The target was a nucleotidyltransferase domain-containing protein from Bacteroidota. Its binding site was formed mainly by helices and loops, with a hydrophobic patch alongside basic and acidic side chains.

Target sequence: MNNSEIIRRVKEAALQVDPSAEVILYGSRARGDARKDSDWDILILTSFPVNIVNEEAIREKLYDIELETGESLSTFIYSKKEWQTKQKFTPFYENVGEEGISL

Starting antibody Fv: VH: QVQLVQSGAEVKKPGSSVKVSCKASGGIFSDLSISWVRQAPGQGLEWMGGIIIDYEITNYAQKFQGRVTITADESTSTAYMELSSLRSEDTAVYYCARVQYLYSESNGRGPPTIDIWGQGTTVTVSS VL: QSALTQPASVSASPGQSITISCTGTSSDVGNLKGVSWYQQHPGKAPKLLIFDVSERPSGVSHRFSGSKSGNTASLTISGLQAEDEADYYCSSMLGPYSFVFGTGTKVTVL

Computed backbone of the complex, before any changes:
């Protein structure tokens, strides 16, 4: 499966649970220095507070993509509010701001 | 070494569309990221949008959202920019340019940078 | 909407040094990121001079140097030569693969 298809499926999976979600690719695949077996580093920012139910709904769809494609998805899920408040001063937030690609 | 060669000058009427091509050579086309930048006569540079070709991800400046469409055709190694609903103020030179992470010995990998430019395509919109 | 402000023109005699400023105009441009500088001679495409605030690509003269302080980036041209007469643009990243250009500066060599 080509790279654009993987990205499309990841974005669709998040939007099926939250049509207003922001999906961000970061890490080596965003920087263009990934190896063939590199993880896909994904950040999902939800429009609602994250709980076990809605997080699990998203992760189940992403797991189906991993099974069908053989790709490894490494995913963080935060609400947009938590991202802009609790996470704002972290090195991770800064790194995503520098290299993250909105899908 | 990557080179970008653009299509020739165009004269268009208001209300029509223009599609400018940007043919890449000297590298792997799917590895490229291409931006489009325009320059009206006597004016500065204006970023319009771009595409990450391998991922088919497009990004547009808010000013052009809804009027600009950027695409790529891997079979011909060509990127395109289409601007619709043309007005006289769209008269400009349109550049395609490569965006790439550049390296320095002192700092290592830098941020994405516009580094290689096509020759430009003059689009004239006149009634 | 972000904008980068540059002086409209700067002039000096051959051998002198000049500095061109590039200032973010709002809090959303705050600390300029990924600042690049471009030289454009009349009728030509822009050419990259400086990336990442202060880095020179291979083949660019050491007479060109870049720096940043706060929300202002600067391009310095030392040992000014006639061929340096051109338009100069800064750019900043709004995010990866998203850019804004400065208003441009015409350099005149007297």
């Amino acid at each position: 499966m080509n790279n654009s298809e993987i990205i499309r499926r990841v974005k669709e999976a998040a939007l099926q649970v939250d049509p207003s979600a922001e999906v961000i690719l970061y890490g080596s695949r965003a920087r263009g220095d990934a190896r063939k077996d590199s993880d896909w580093d994904i950040l999902i920012l939800t429009s609602f507070p994250v709980n076990i139910v809605n997080e699990e709904a998203i992760r189940e769809k992403l797991y189906d993509i991993e099974l069908e494609t053989g790709e490894s998805l490494s995913t963080f899920i935060y609400s947009k509010k938590e991202w802009q408040t609790k996470q704002k001063f972290t090195p991770f937030y800064e790194n995503v701001g520098e290299e993250g690609i909105s899908l | 070494q990557v080179q970008l060669v653009q299509s020739g000058a165009e004269v268009k009427k208001p209300g029509s569309s223009v599609k400018v091509s940007c043919k890449a050579s000297g590298g792997i086309f799917s590895d490229l990221s291409i931006s489009w930048v325009r320059q009206a006569p006597g004016q500065g540079l204006e970023w319009m949008g771009g595409i990450i070709i391998d991922y088919e991800i497009t990004n547009y400046a808010q000013k052009f959202q809804g009027r600009v469409t950027i695409t790529a055709d891997e079979s011909t190694s060509t990127a395109y920019m289409e601007l619709s609903s043309l007005r006289s103020e769209d008269t400009a030179v349109y550049y395609c340019a490569r965006v790439q992470y550049l390296y320095s010995e002192s700092n290592g990998r830098g941020p994405p940078t516009i580094d290689i430019w096509g020759q430009g395509t003059t689009v004239t919109v006149s009634s | 909407q972000s904008a980068l402000t540059q002086p409209a023109s700067v002039s000096a005699s051959p051998g002198q040094s000049i500095t061109i400023s590039c200032t973010g105009t709002s809090s959303d441009v705050g600390n300029l990121k990924g600042v690049s500088w471009y030289q454009q001679h009349p009728g030509k495409a822009p050419k990259l001079l400086i990336f990442d605030v202060s880095e020179r690509p291979s083949g660019v003269s050491h007479r060109f140097s870049g720096s940043k302080s706060g929300n202002t980036a600067s391009l310095t041209i030392s040992g000014l030569q006639a061929e340096d007469e051109a338009d100069y643009y800064c750019s900043s990243m709004l995010g990866p693969y998203s850019f804004v250009f400065g208003t441009g500066t015409k350099v005149t060599v007297l």

Residues were numbered sequentially along each chain. All structures were predicted, and the binding outcomes were computed from them rather than measured.

In the starting model, heavy Tyr55 of CDR-H2 lay against target Asn3, Ile7, Leu25, Arg29 and Trp40, while heavy Ile52, heavy Ile57 and light Tyr97 gathered around target Ile101. CDR-H3 met target Arg31 and Asp33, and light Pro96 rested on target Glu98 and Glu99. Each mutant was built from and compared with the best design so far, termed the template.

## Mutant 1: heavy R109P

Introducing heavy R109P was predicted to lower binding. Heavy Arg109, in CDR-H3, had formed a salt bridge with target Asp33 and leaned on target Arg31 despite their like charges. Proline made no lasting contact, suggesting a cost from the lost charge pair or a more constrained loop. The starting design remained the template.

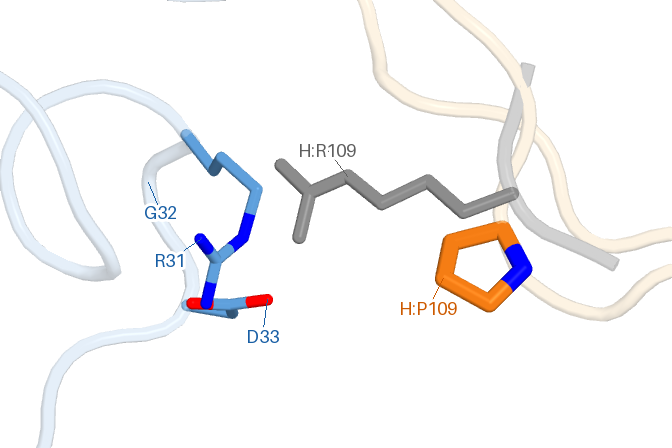
Heavy R109P near target Arg31, Gly32 and Asp33, with the old side chain in gray, the new one in orange and target residues in blue. Here and below, any dashes link polar atoms that lie close in one sampled model; some don't hold up in repeat predictions, and the text doesn't count them.

## Mutant 2: heavy Y101D

Swapped into the template, heavy Y101D severely impaired predicted binding. The ring of heavy Tyr101, in CDR-H3, had rested against target Arg31, whereas the mutant could not be placed reliably on the target. Although aspartate can pair with arginine, its charge apparently could not replace a broad aromatic surface. The mutation was discarded.

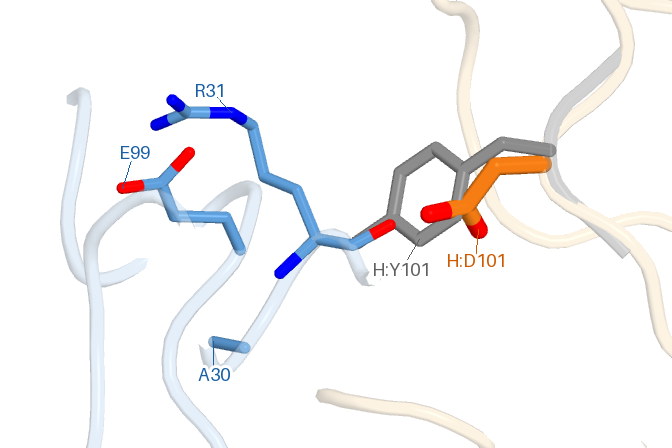
Heavy Y101D laid onto the template's pose, with target Ala30, Arg31 and Glu99.

## Mutant 3: heavy D54E and light G95K

Together, heavy D54E and light G95K left the modelled complex about as stable as before. Heavy Glu54 kept the hydrogen bond to target Asn3, though not aspartate's packing against it, so a longer carboxylate seemed acceptable. In CDR-L3, light Lys95 only grazed target Ser102, where glycine had made no consistent contact. Neither mutation was adopted.

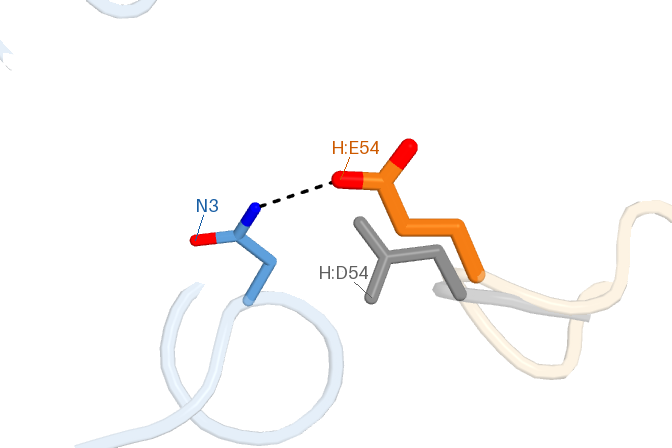
Heavy D54E beside target Asn3.

## Mutant 4: heavy Y55H

The heavy Y55H mutant was compared with the template, and its predicted binding was judged far worse. Heavy Tyr55 had occupied the patch around target Ile7, Leu25 and Trp40 and hydrogen-bonded to the backbone of target Arg29. With histidine, no dependable binding mode emerged. The smaller, more polar ring probably suited this hydrophobic surface poorly, and tyrosine was kept.

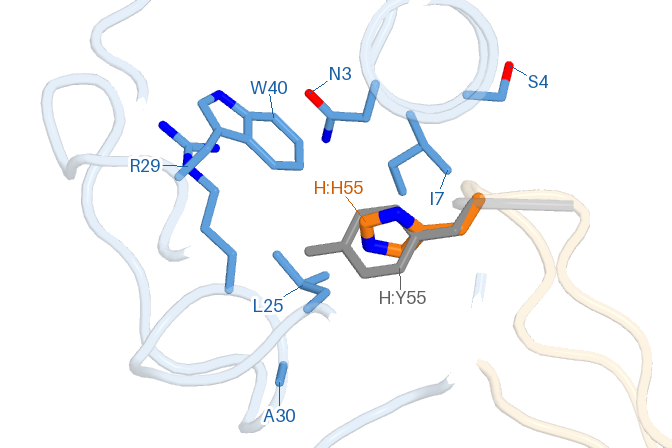
Heavy Y55H laid onto the template's pose, among target Asn3, Ile7, Leu25, Arg29 and Trp40.

## Mutant 5: heavy I57V and R109Y

With heavy I57V and R109Y in the binder, computed binding worsened sharply. Heavy Ile57 had touched target Ile7 and Ile101, and heavy Arg109 had paired with target Asp33, but the mutant's placement was uncertain. The shorter hydrophobic side chain, the lost positive charge or both could have been responsible. The pair was dropped.

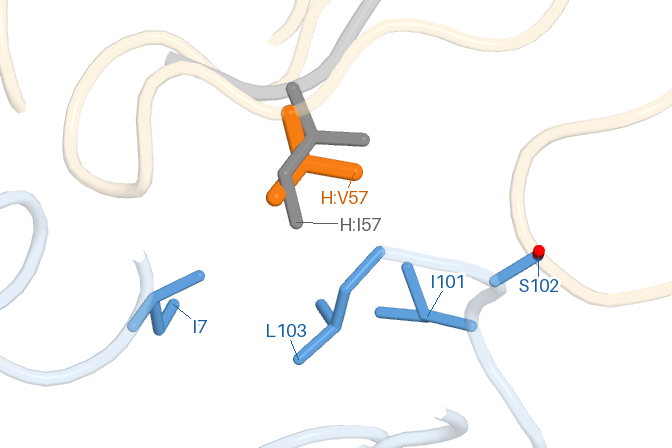
Heavy I57V with target Ile7, Ile101, Ser102 and Leu103.

## Mutant 6: heavy D54F

Introducing heavy D54F was predicted to lower binding greatly. Heavy Asp54 had hydrogen-bonded to target Asn3, which a phenylalanine side chain cannot do, and the mutant found no well-defined position on the target. Given the earlier tolerance of glutamate, this suggested a need for a polar partner to the asparagine amide. The template was unchanged.

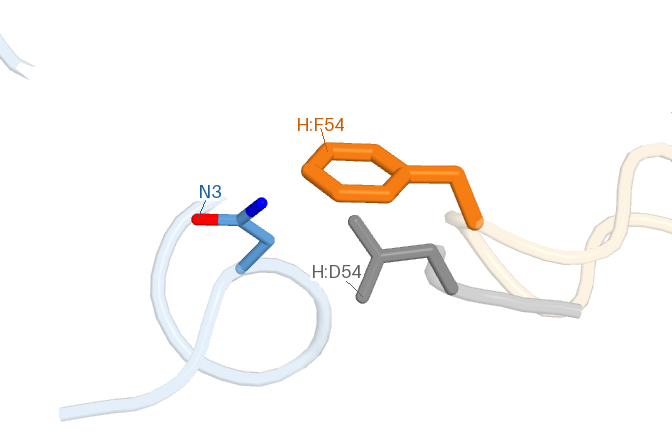
Heavy D54F beside target Asn3.

## Mutant 7: heavy I52V and R109S

Swapped into the template, heavy I52V and R109S impaired modelled binding. Heavy Val52 still contacted target Ile101, but heavy Ser109 lost the salt bridge to target Asp33 and scarcely reached target Arg31. New contacts did not compensate: heavy Tyr55 met target Ile101, heavy Ile57 met target Leu103, and heavy Tyr101 hydrogen-bonded to the backbone of target Glu99. Charge loss was a plausible cause, although neither mutation was tested alone. Both were discarded.

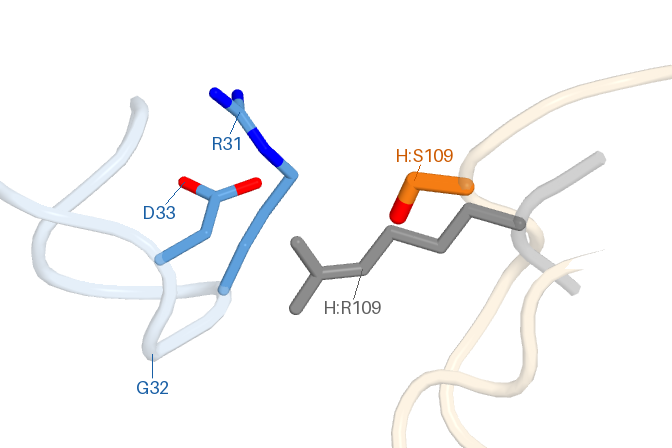
Heavy R109S near target Arg31, Gly32 and Asp33.

## Mutant 8: heavy Y101L and light Y97A

Combining heavy Y101L with light Y97A strongly destabilized the predicted complex. Heavy Tyr101 had covered target Arg31 and light Tyr97 had covered target Ile101, and without them no reliable arrangement was found. The loss of aromatic surface probably mattered, but the cost could not be divided between the positions. Both tyrosines were retained.

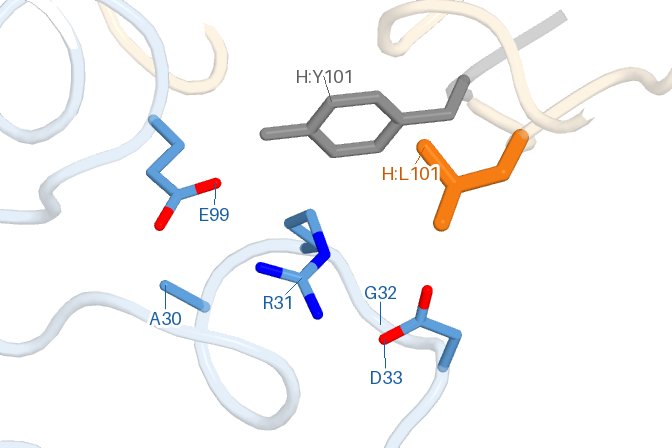
Heavy Y101L with target Ala30, Arg31, Asp33 and Glu99.

## Mutant 9: heavy P112F

Against the template, the predicted binding of the heavy P112F mutant was judged better. Heavy Pro112, in CDR-H3, had made no persistent contact, whereas phenylalanine reached target Arg31 and Glu99, plausibly resting on the nonpolar stems of these charged side chains. Heavy Arg109 also left target Arg31 and formed a salt bridge with target Glu98, while light Tyr97 gained a hydrogen bond to the backbone of target Ala30. The benefit may therefore have combined direct packing with rearrangement nearby. This mutant became the template.

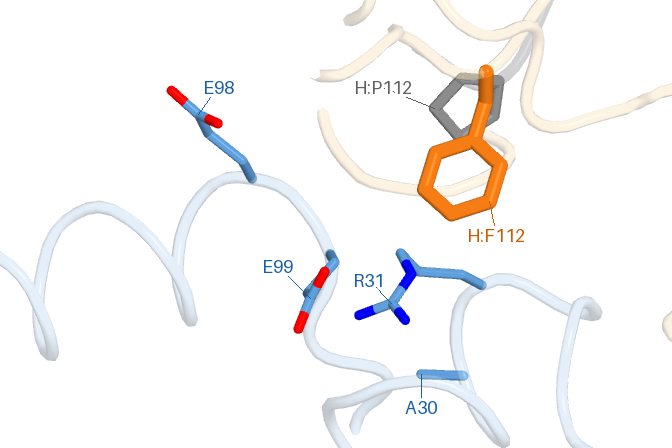
Heavy P112F with target Ala30, Arg31, Glu98 and Glu99.

## Mutant 10: heavy R109K and light G95K

With heavy R109K and light G95K in the binder, computed binding improved. Heavy Lys109 preserved the salt bridge to target Glu98, and light Lys95, like the glycine before it, had no stable partner. The contacts did not explain the gain, and neither mutation could be credited alone. Both were carried forward in the new template.

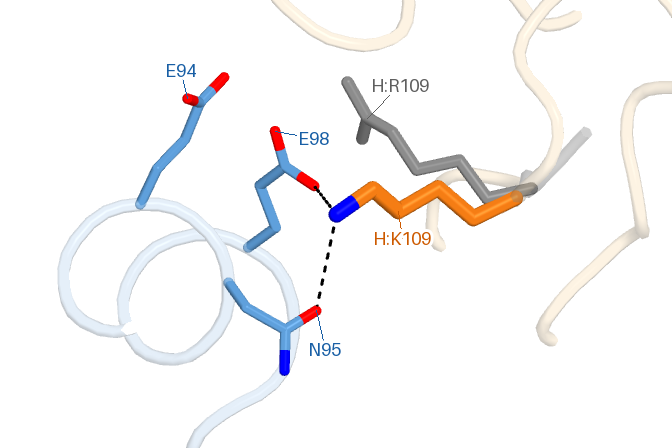
Heavy R109K near target Glu94, Asn95 and Glu98.

## Mutant 11: heavy Y101R

Introducing heavy Y101R was predicted to lower binding. In place of a ring lying on target Arg31, it put a second positive charge close by. Heavy Phe112 lost contact with target Arg31 and Glu99, and light Tyr97 lost its hydrogen bond to target Ala30. Repulsion and loss of the ring may both have unsettled this region. The mutation was not kept.

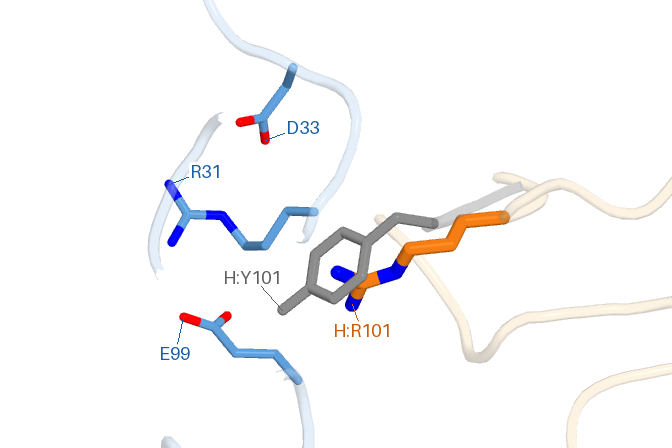
Heavy Y101R with target Arg31, Asp33 and Glu99.

## Mutant 12: heavy Y101R and light Y97H

Swapped into the template, heavy Y101R and light Y97H impaired predicted binding. Heavy Arg101 formed a salt bridge with target Glu99 but lay against the like-charged target Arg31. Light His97 maintained contact with target Ile101 without tyrosine's hydrogen bond to target Ala30. The new charge pair apparently did not make up for the two tyrosines, and the template stood.

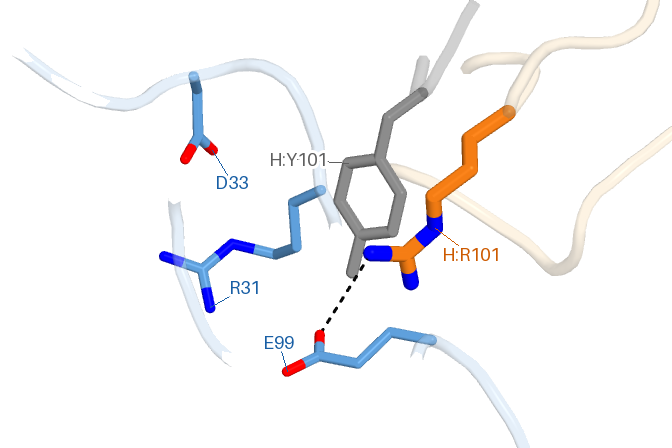
Heavy Y101R in mutant 12, with target Arg31, Asp33 and Glu99.

## Mutant 13: light M93N

Light M93N left the stability of the modelled complex essentially unchanged. Light Met93, in CDR-L3, had touched target Glu98. The shorter asparagine did not, but heavy Lys109 gained packing against that glutamate. The methionine contact thus appeared minor or replaceable, and the mutation was not adopted.

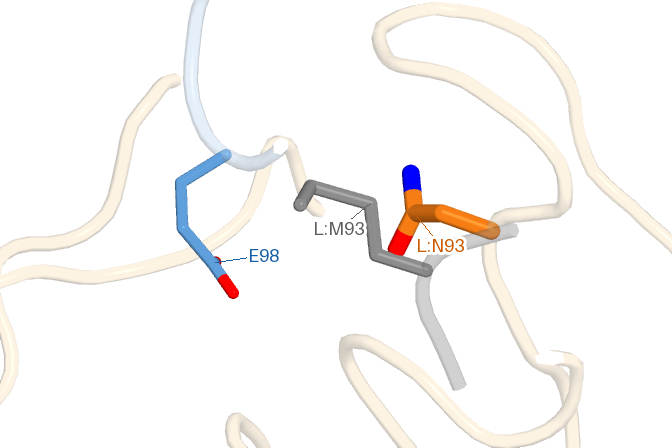
Light M93N beside target Glu98.

## Mutant 14: heavy E56L

The heavy E56L mutant was judged about equivalent to the template in predicted binding. Leucine sat against target Ser4 as glutamate had, suggesting that this CDR-H2 contact did not depend on charge. The template kept its glutamate.

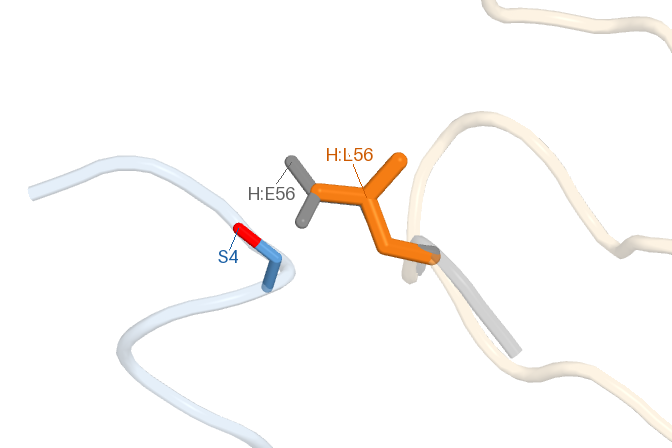
Heavy E56L beside target Ser4.

## Mutant 15: heavy F112I

With heavy F112I in the binder, computed binding worsened. Isoleucine did not sustain the ring's contacts with target Arg31 and Glu99, and light Tyr97 lost its hydrogen bond to target Ala30. Heavy Lys109 gained packing and a backbone hydrogen bond at target Arg31, plus a salt bridge to target Asp33, without offsetting the loss. Hydrophobicity alone seemed insufficient without the reach and flat face of phenylalanine, which was retained.

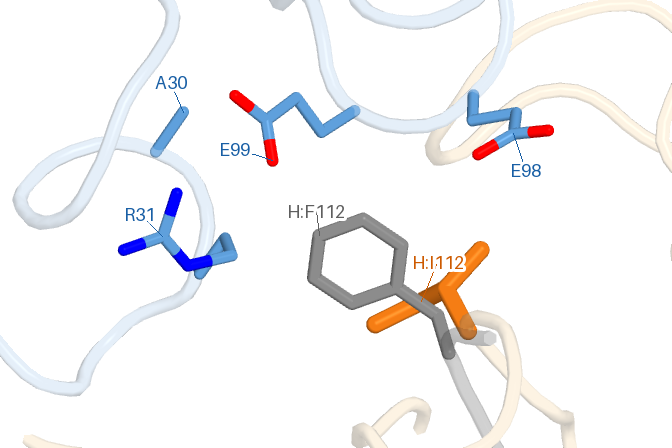
Heavy F112I with target Ala30, Arg31, Glu98 and Glu99.

## Mutant 16: heavy Q100E and Y101R

Introducing heavy Q100E and Y101R was predicted to lower binding. Heavy position 100 had no regular target contact with either side chain. Heavy Arg101 lay on target Arg31 and hydrogen-bonded to its backbone, but the like charges remained close. Contacts from heavy Phe112 to target Glu99 and from light Tyr97 to target Ala30 disappeared. The neighbouring acid apparently did not rescue the arginine, and both mutations were dropped.

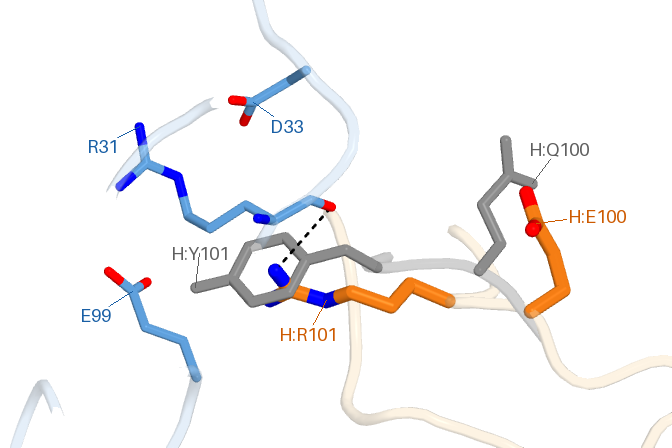
Heavy Y101R and Q100E with target Arg31, Asp33 and Glu99.

## Mutant 17: heavy I28T and Y101R

Swapped into the template, heavy I28T and Y101R impaired modelled binding. Heavy position 28, in CDR-H1, made no sustained contact before or after. Heavy Arg101 again sat against target Arg31, bonding to its backbone and pairing with target Asp33, while heavy Lys109 hydrogen-bonded to the backbone of target Gly32. However, heavy Phe112 parted from target Glu99, light Pro96 from target Gly100, and light Tyr97 from target Ala30. The added polar contacts seemed a poor exchange for the arrangement seen with tyrosine, and the template was kept.

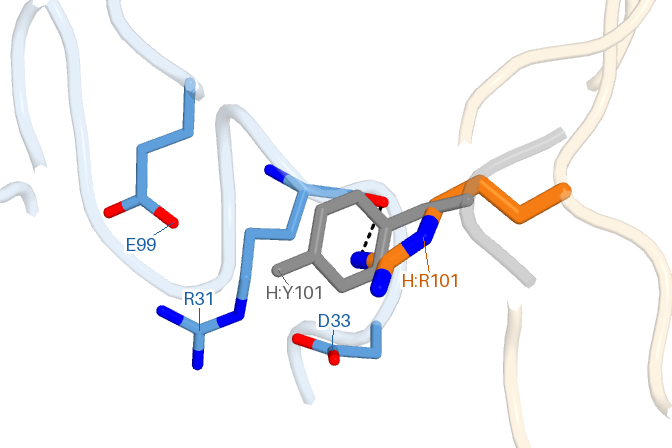
Heavy Y101R in mutant 17, with target Arg31, Asp33 and Glu99.

## Mutant 18: heavy Y55F

Heavy Y55F left the predicted complex about as stable as the template's. Phenylalanine lost the hydrogen bond to the backbone of target Arg29, but kept tyrosine's packing partners and added target Ile101. Set beside the histidine result, this suggested that the hydrophobic ring mattered more than the hydroxyl. The mutation was not adopted.

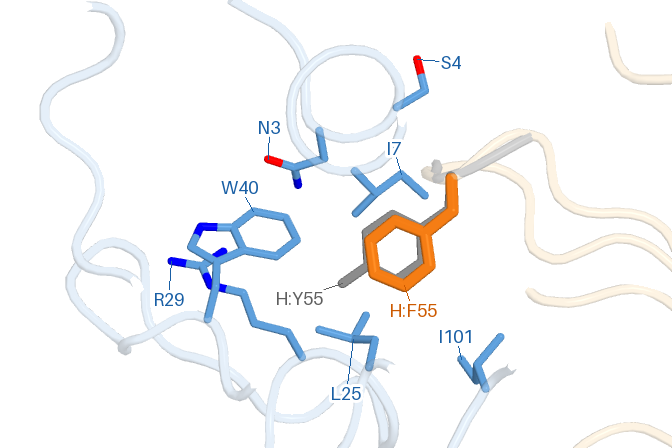
Heavy Y55F among target Asn3, Ile7, Leu25, Arg29, Trp40 and Ile101.

## Final design and preferences of the site

The best design was mutant 10, carrying heavy R109K, heavy P112F and light G95K. Its predicted binding was far better than that of the starting Fv, and its interface was modelled with confidence.

Final sequence: VH: QVQLVQSGAEVKKPGSSVKVSCKASGGIFSDLSISWVRQAPGQGLEWMGGIIIDYEITNYAQKFQGRVTITADESTSTAYMELSSLRSEDTAVYYCARVQYLYSESNGKGPFTIDIWGQGTTVTVSS VL: QSALTQPASVSASPGQSITISCTGTSSDVGNLKGVSWYQQHPGKAPKLLIFDVSERPSGVSHRFSGSKSGNTASLTISGLQAEDEADYYCSSMLKPYSFVFGTGTKVTVL

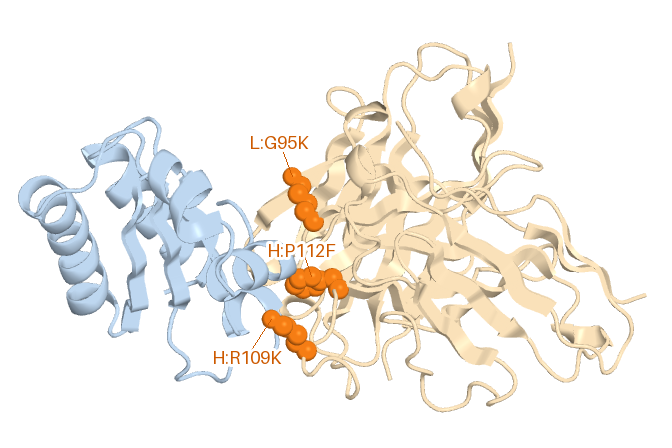
The final complex, with the target in pale blue, the binder in pale orange and side chains that differ from the start as orange spheres.

The predictions favored an interface carried by aromatic rings: tyrosine or phenylalanine at heavy 55 against target Ile7, Leu25 and Trp40, tyrosine at heavy 101 on target Arg31, and phenylalanine at heavy 112 across target Arg31 and Glu99. They also appeared to favor a hydrogen-bonding carboxylate at heavy 54 for target Asn3, and a positive side chain at heavy 109 within reach of target Glu98 or Asp33. Heavy Ile52, heavy Ile57 and light Tyr97 supplied hydrophobic cover for target Ile101, although their individual importance was never isolated. Heavy 56 and light 93 tolerated the substitutions tried.

The predictions disfavored histidine at heavy 55, phenylalanine at heavy 54, aspartate or arginine at heavy 101, and proline or isoleucine at heavy 112, as well as every mutant lacking the positive charge at heavy 109. Even on the charged part of this site, they favored keeping aromatic packing over exchanging it for additional salt bridges.